Engineer: The target is a nucleoside triphosphate pyrophosphatase: MEAGRPRLVLASSSPQRRRILGDLGLDFTVRATEVAEEDEGAPRVVASENALRKALAGAAAPEGDEEVVLGCDTLVATEGVQIWGKPADEDAARATLRRLSGRTHEVVSGLALVRRGDVRAATEVTRVEFRTLDEDTITWYLGCGEWRGRAGGYAIQGRGAALVRRIEGDYLNVVGLPVAALIDLWPRIMRDHASPVAPS

The starting nanobody, numbered sequentially along its chain, is: EVQLVESGGGLVQAGGSLRLSCAASGSTGSELLMRWYRQAPGKQRELVASIFSDGDADYVDSVKGRFTISRDNAENTLYLQMNSLKPEDTAVYYCWDLRLGGRATEYWGQGTQVTVSS

A model of the two together, with the target as the first chain:
């Protein structure tokens, strides 16, 4: 009798988050719902509220019995207060990279799990130190197009790795899903939703 | 540590109104979400209304249009305005607060009794 084992639902259309969950071997479905997202306020609160809004929206129209809905939101912030959104164009992306150059910024994610209206939530903050970027480096990076659609105007995977000197925290948080914080919120996730380890 | 104290419950006739209050003290961290729950005798606790820190609110269908959740940031107080009360609304009403410190932690109040007579 396997009744009551919850199904994992990802309330995000993010390819990075789907890839991370898939690489962990988790069974899940995707139910992304459009929600109004906040982009002003304290970064940890904004990320957590956005994650919670996504999870609650995904939970509002269940497609079966017992679900756990995962919401996530990821921001780039400086000084713990200034949120850097997705640049609208190349000039904005250049201005953002100049601002991050030679400095440490924060990648702030909120996580939320919703099950039958019960809520668990967490925040992960990862510090990312950029190299000092000269204009040739910025032009080179912008030419690859990875900056499009990314908070802070960069993606740490791919060519954006060349912009980063070091990180302090969770690398997967910088990619888009803080797996360590997810496991802290749901310690049994791997036992409940992953394939068994095959005999060697 | 956060403490939540509900007040404003009582006995009211059907069709009447009550305003519940929930005062938060010892506040640390940032509020993510506040809720009112209720529990009728012999039944499971159920969600009534939710409000985010920016005032965005949501309600279960059975109270929509009759109940209004609100908050007063200056007084650090959550409210539930209950109008057009029905005997089915009889329950202990609980305040719930989800706060972000290092992690999100939920806090519960002790509850206040609402009794609606026919």
């Amino acid at each position: 009798m396997e009744a009551g084992r919850p199904r994992l639902v990802l309330a995000s259309s993010s390819p990075q988050r789907r890839r991370i969950l898939g690489d962990l071997g988790l069974d899940f479905t995707v139910r992304a719902t459009e929600v109004a997202e906040e982009d002003e306020g304290a970064p940890r609160v904004v990320a957590s509220e956005n994650a919670l809004r996504k999870a609650l929206a995904g939970a509002a129209a269940p497609e079966g019995d017992e679900e756990v809905v995962l919401g996530c939101d990821t921001l780039v912030a400086t000084e713990g207060v200034q949120i850097w959104g997705k640049p609208a164009d190349e000039d904005a992306a250049r201005a953002t990279l100049r601002r991050l150059s030679g400095r440490t910024h924060e990648v702030v994610s909120g996580l939320a799990l919703v099950r039958r209206g019960d809520v668990r939530a967490a925040t992960e903050v990862t510090r990312v130190e950029f190299r000092t970027l000269d204009e040739d480096t910025i032009t080179w990076y912008l030419g690859c197009g990875e900056w499009r659609g990314r908070a802070g105007g960069y993606a740490i995977q791919g060519r954006g790795a060349a912009l980063v000197r070091r990180i302090e925290g969770d690398y997967l948080n910088v990619v888009g899903l803080p797996v360590a914080a997810l496991i802290d919120l749901w310690p049994r996730i791997m036992r409940d939703h992953a394939s068994p380890v095959a005999p060697s | 540590e956060v403490q939540l104290v509900e007040s404003g419950g009582g006995l009211v006739q059907a069709g009447g109104s009550l305003r519940l209050s929930c005062a938060a003290s010892g506040s640390t961290g940032s509020e993510l979400l506040m809720r009112w729950y209720r529990q009728a005798p012999g039944k499971q606790r159920e969600l009534v209304a939710s409000i985010f820190s920016d005032g965005d609110a949501d309600y279960v269908d059975s109270v929509k249009g009759r109940f209004t959740i609100s908050r007063d940031n200056a007084e650090n107080t959550l409210y539930l305005q209950m109008n057009s009360l029905k005997p089915e609304d009889t329950a202990v009403y609980y305040c719930w607060d989800l706060r972000l410190g290092g992690r999100a932690t939920e806090y519960w109040g002790q509850g206040t009794q609402v009794t609606v007579s026919s």

Which site are we considering?

Analyst: The target's helical stretches 44–56 and 180–185, the strand at 118–124, and loop residues E38 and G117. Every structure and outcome here is computed, not measured. Each trial modifies the best design so far, the template. The starting one has no reliable pose, so its residues have no assignable contacts.

Engineer: If I introduce A104F in CDR3, does predicted binding go down?

Analyst: Yes, it drops. The variant also lacks a dependable pose, leaving the cause unclear.

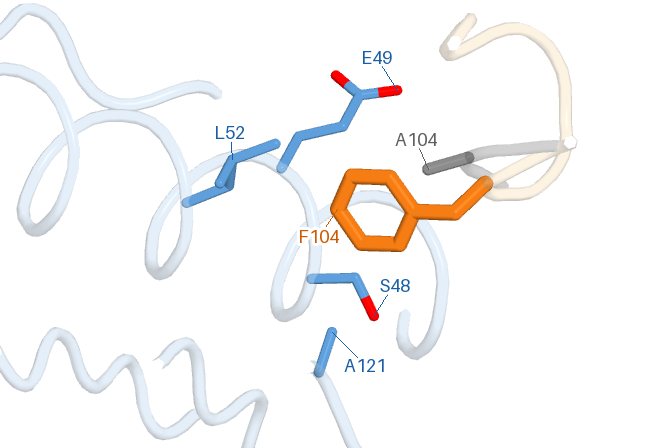
A104F near target S48, E49, L52 and A121, with the old binder overlaid on the new pose (old side chain gray, new orange, target residues blue). Dashes in these pictures mark polar contacts in a single prediction; the discussion ignores those that don't recur across predictions.

Engineer: Can I order S53Y, in CDR2, without worrying about losing binding?

Analyst: No, binding likely drops. The placement stays uncertain, so no contact explains it.

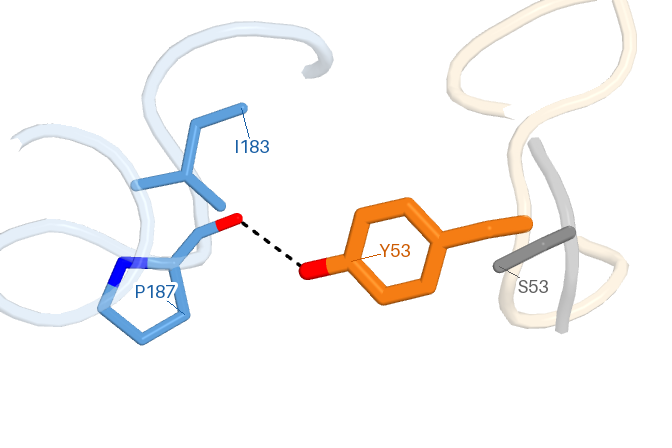
S53Y near target I183 and P187, with the old binder overlaid on the new pose.

Engineer: Are L33G, F52W and G101D, one in each CDR, together predicted to strengthen or weaken binding?

Analyst: To weaken it. No clear pose emerges, and the replacements can't be judged separately.

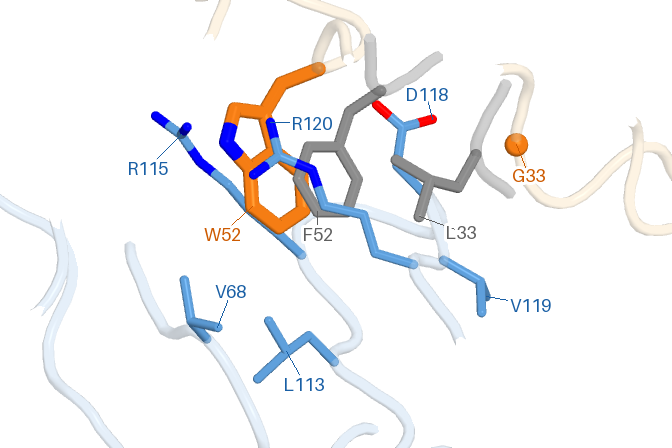
F52W and L33G near target V68, L113, R115 and D118–R120, with the old binder overlaid on the new pose.

Engineer: Following D54N in CDR2, how does the binder compare with the template?

Analyst: It is predicted to bind far better, and becomes the template. A confident pose appears, with N54 hydrogen-bonding to target E38 and R53. Aspartate would probably repel E38, whereas a neutral amide can donate to the acid and accept from the arginine.

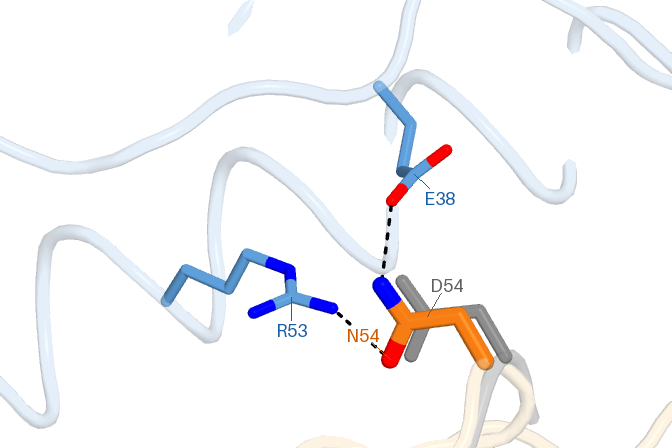
D54N with target E38 and R53.

Engineer: Binder S53 now hydrogen-bonds to target E49, N54 bonds to E38 and R53, and D56 forms a salt bridge with R53. True or false: with S53N, N54D and D56Q, it no longer binds as well.

Analyst: True, predicted binding is far worse, and the pose becomes unreliable. Restoring aspartate beside E38 and removing the salt bridge are both plausible causes, but neither is isolated here.

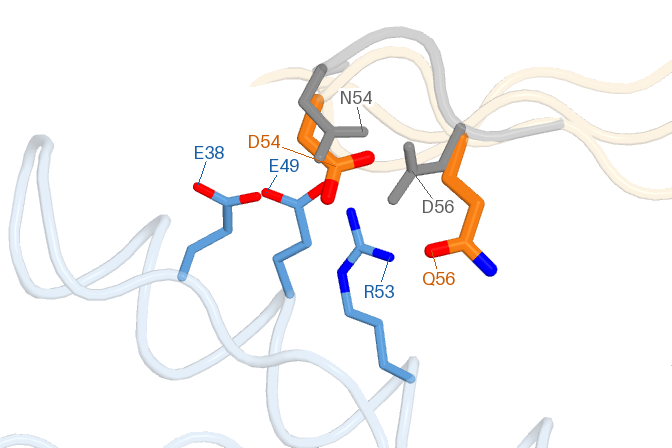
N54D and D56Q overlaid on the earlier pose, with target E38, E49 and R53.

Engineer: L32 in CDR1 rests against target V45 and S48. If I introduce L32M, does binding go down?

Analyst: Yes, the prediction falls sharply, with no trustworthy pose. Methionine is also hydrophobic, so leucine's compact, branched shape may be what suits this helix.

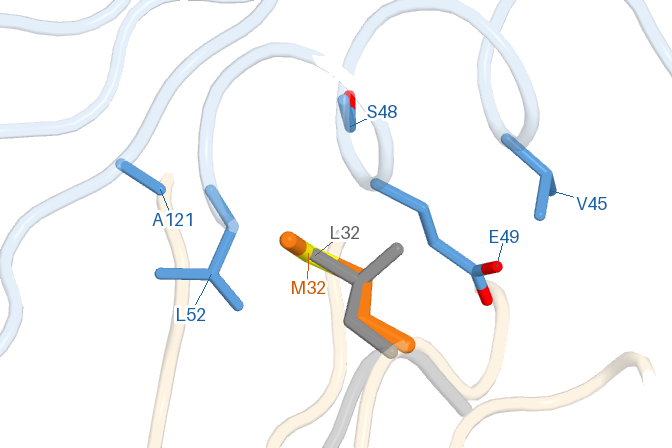
L32M with target V45, S48, E49, L52 and A121.

Engineer: Binder F52 lies against target E49, L52, R53 and L56. Can I order F52Q without risking binding?

Analyst: No, expect a large loss. The binder's placement becomes uncertain. A polar amide probably can't replace a ring covering leucines and the aliphatic stems of charged residues.

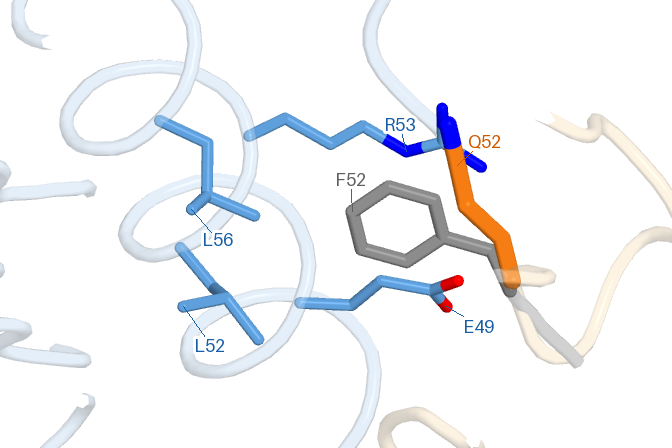
F52Q overlaid on the earlier pose, with target E49, L52, R53 and L56.

Engineer: Binder L32 touches target V45 and S48, L100 touches R44 and T123, and G101's backbone hydrogen-bonds to R44. Are L32W, L100Q and G101P together predicted to strengthen or weaken binding?

Analyst: To weaken it greatly, leaving no convincing pose. Tryptophan adds bulk, glutamine adds polarity and proline restricts the backbone; any of them could be responsible.

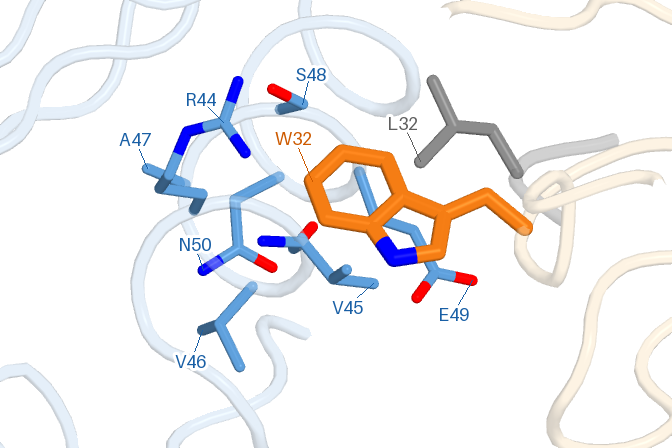
L32W overlaid on the earlier pose, with target R44 through N50.

Engineer: G102 in CDR3 only grazes target R44. Following G102Y, how does the binder compare?

Analyst: Predicted binding is comparable, so the template stays. Y102 hydrogen-bonds to R44 through its backbone, but its ring finds no steady partner, which may explain the indifference.

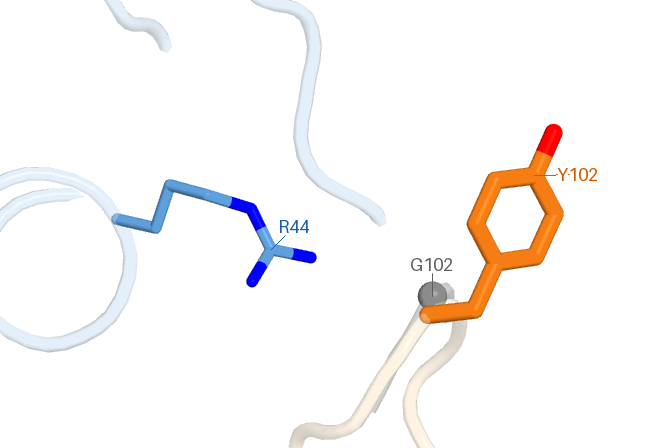
G102Y with target R44.

Engineer: Binder S53 hydrogen-bonds to target E49. True or false: with S53F, it no longer binds as well.

Analyst: True, modelled binding is far weaker and the pose is no longer dependable. Phenylalanine has no hydroxyl to offer E49. Tyrosine also fared badly in the starting design, so small size may matter too.

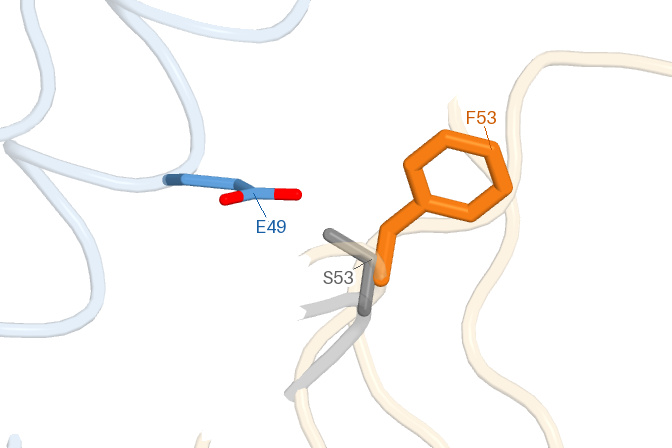
S53F with target E49.

Engineer: L100 in CDR3 nestles against target R44 and T123. If I introduce L100F, does binding go down?

Analyst: Yes, steeply in the prediction, and no firm pose remains. The space between helix and strand may fit leucine better than a rigid ring.

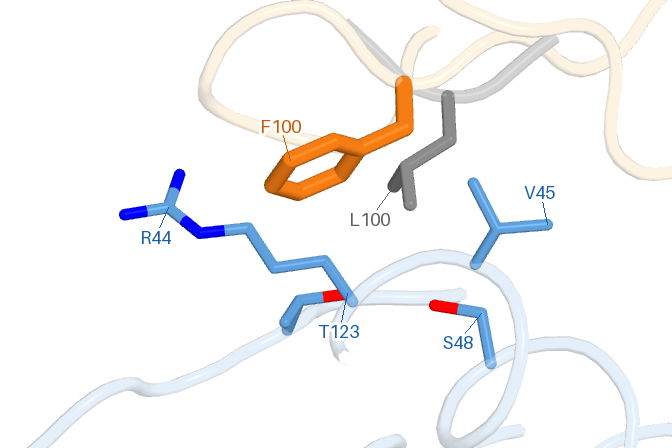
L100F with target R44, V45, S48 and T123.

Engineer: R103 in CDR3 has no consistent target contact. Can I order R103I without worrying about losing binding?

Analyst: Yes, binding should improve greatly, and this becomes the template. I103 settles against target D184 and L185. Binder G101 trades its backbone hydrogen bond to R44 for one to T123, and G102 pairs backbone to backbone with T123. The hydrophobic contact probably helps seat CDR3 along the target strand.

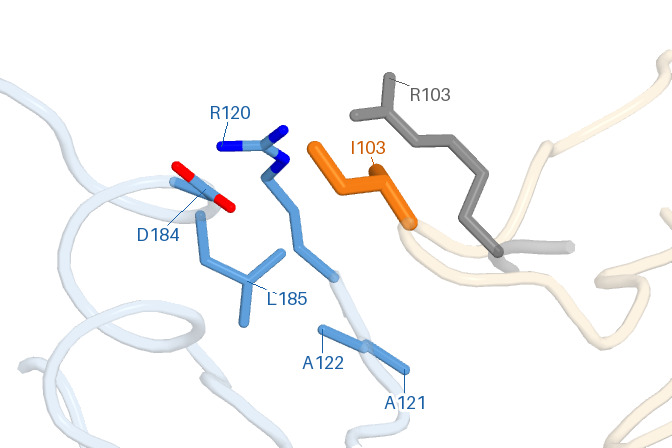
R103I with target R120, A121, A122, D184 and L185.

Engineer: Binder L32 now contacts target V45, S48 and L52. Is L32Y predicted to strengthen or weaken binding?

Analyst: To weaken it greatly, without a credible pose. Together with the methionine and tryptophan variants, that suggests a close fit around leucine.

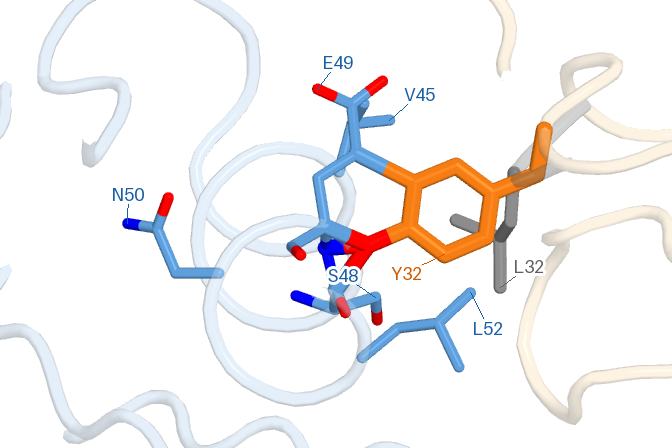
L32Y with target V45, S48, E49, N50 and L52.

Engineer: M34 in CDR1 makes no lasting contact with the target. Following M34S, how does the binder compare?

Analyst: About equally in the prediction, so we keep the template. S34 doesn't engage the target either, which probably explains the tolerance, although binder L32 gains contact with target E49.

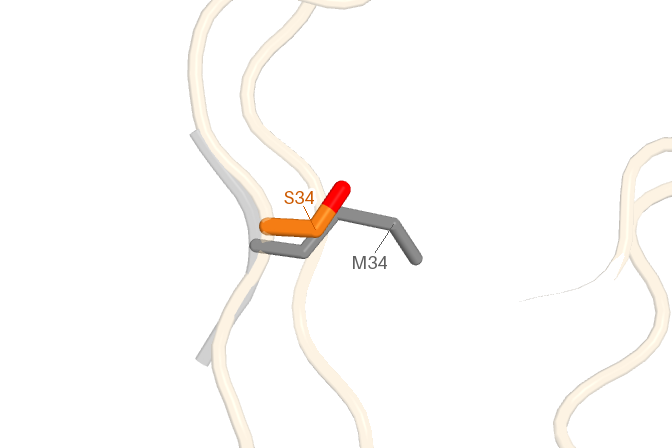
M34S, with no target residue close enough to draw.

Engineer: Binder G29 has no steady contact, E31 brushes target E49, and G102 pairs with T123's backbone. True or false: with G29S, E31V and G102Y, it no longer binds as well.

Analyst: False, it is predicted to bind better, and all three carry forward. Y102 keeps the backbone pairing, lies against target A181 and D184, and hydrogen-bonds to D184. S29 stays uninvolved, V31 only brushes E49, and binder L32 gains contact with E49.

G102Y alone made little difference earlier, so the loop's shift after R103I may have given the ring somewhere to sit. Removing E31's charge near E49 could also help; this trial can't apportion credit.

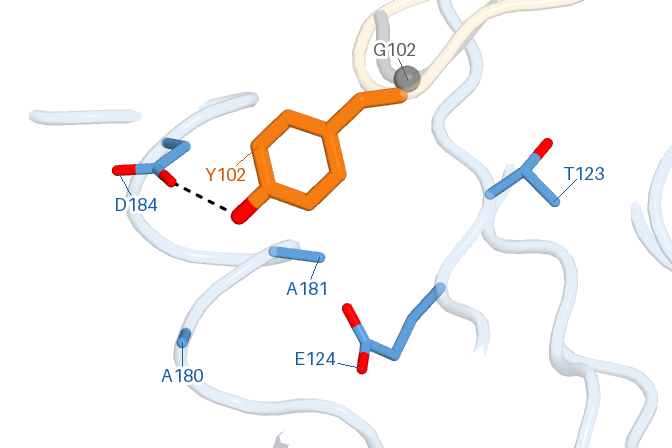
G102Y with target T123, E124, A180, A181 and D184.

Engineer: S30 in CDR1 makes only glancing contact with target V45. If I introduce S30G, does binding go down?

Analyst: No, predicted binding holds steady, and the template stays. G30 also just skims V45, suggesting the side chain contributes little. Binder S53 loses its backbone hydrogen bond to E49 without evident cost.

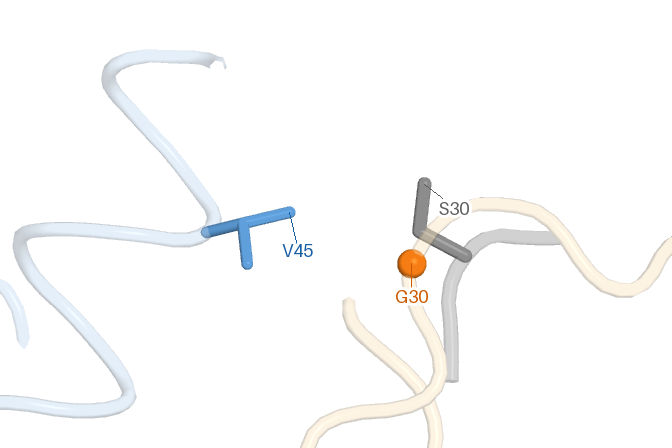
S30G with target V45.

Engineer: Which design is best overall?

Analyst: The one carrying G29S, E31V, D54N, G102Y and R103I. It has a confident interface and is predicted to bind far better than the start: EVQLVESGGGLVQAGGSLRLSCAASGSTSSVLLMRWYRQAPGKQRELVASIFSNGDADYVDSVKGRFTISRDNAENTLYLQMNSLKPEDTAVYYCWDLRLGYIATEYWGQGTQVTVSS

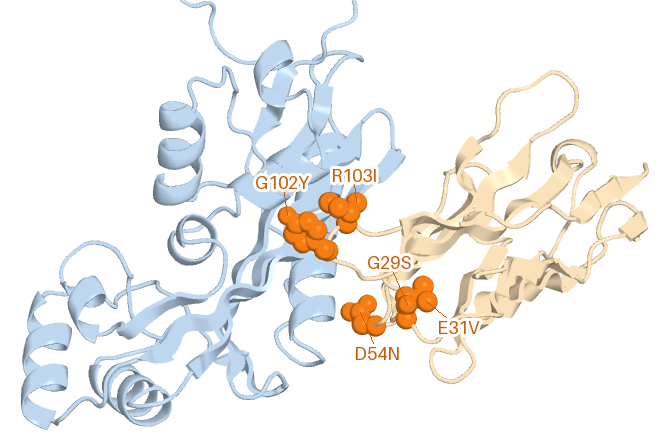
The final complex, with the target pale blue, the binder pale orange and side chains that differ from the start as orange spheres.

Engineer: What does this target want from a binder?

Analyst: On the helix spanning target 44–56, the predictions favor close hydrophobic packing: leucine at binder 32, phenylalanine at 52, and leucine at 100, which also reaches T123. Beside these, they favor serine at 53 for target E49 and neutral asparagine at 54 for E38 and R53. Binder D56 supplies a salt bridge to R53, though it was never replaced alone.

In CDR3, they favor backbone pairing from binder 102 and 104 to target T123 and A121, isoleucine at 103 against D184 and L185, and probably tyrosine at 102 once that isoleucine is present. Binder R35 bonds to target G117's backbone, W96 covers V119 and L98 meets L52, but their importance is untested.

Binder positions 30 and 34 look tolerant. The predictions argue against aspartate at 54, arginine at 103, glutamine at 52, methionine at 32, and aromatic rings at 32, 53 or 100.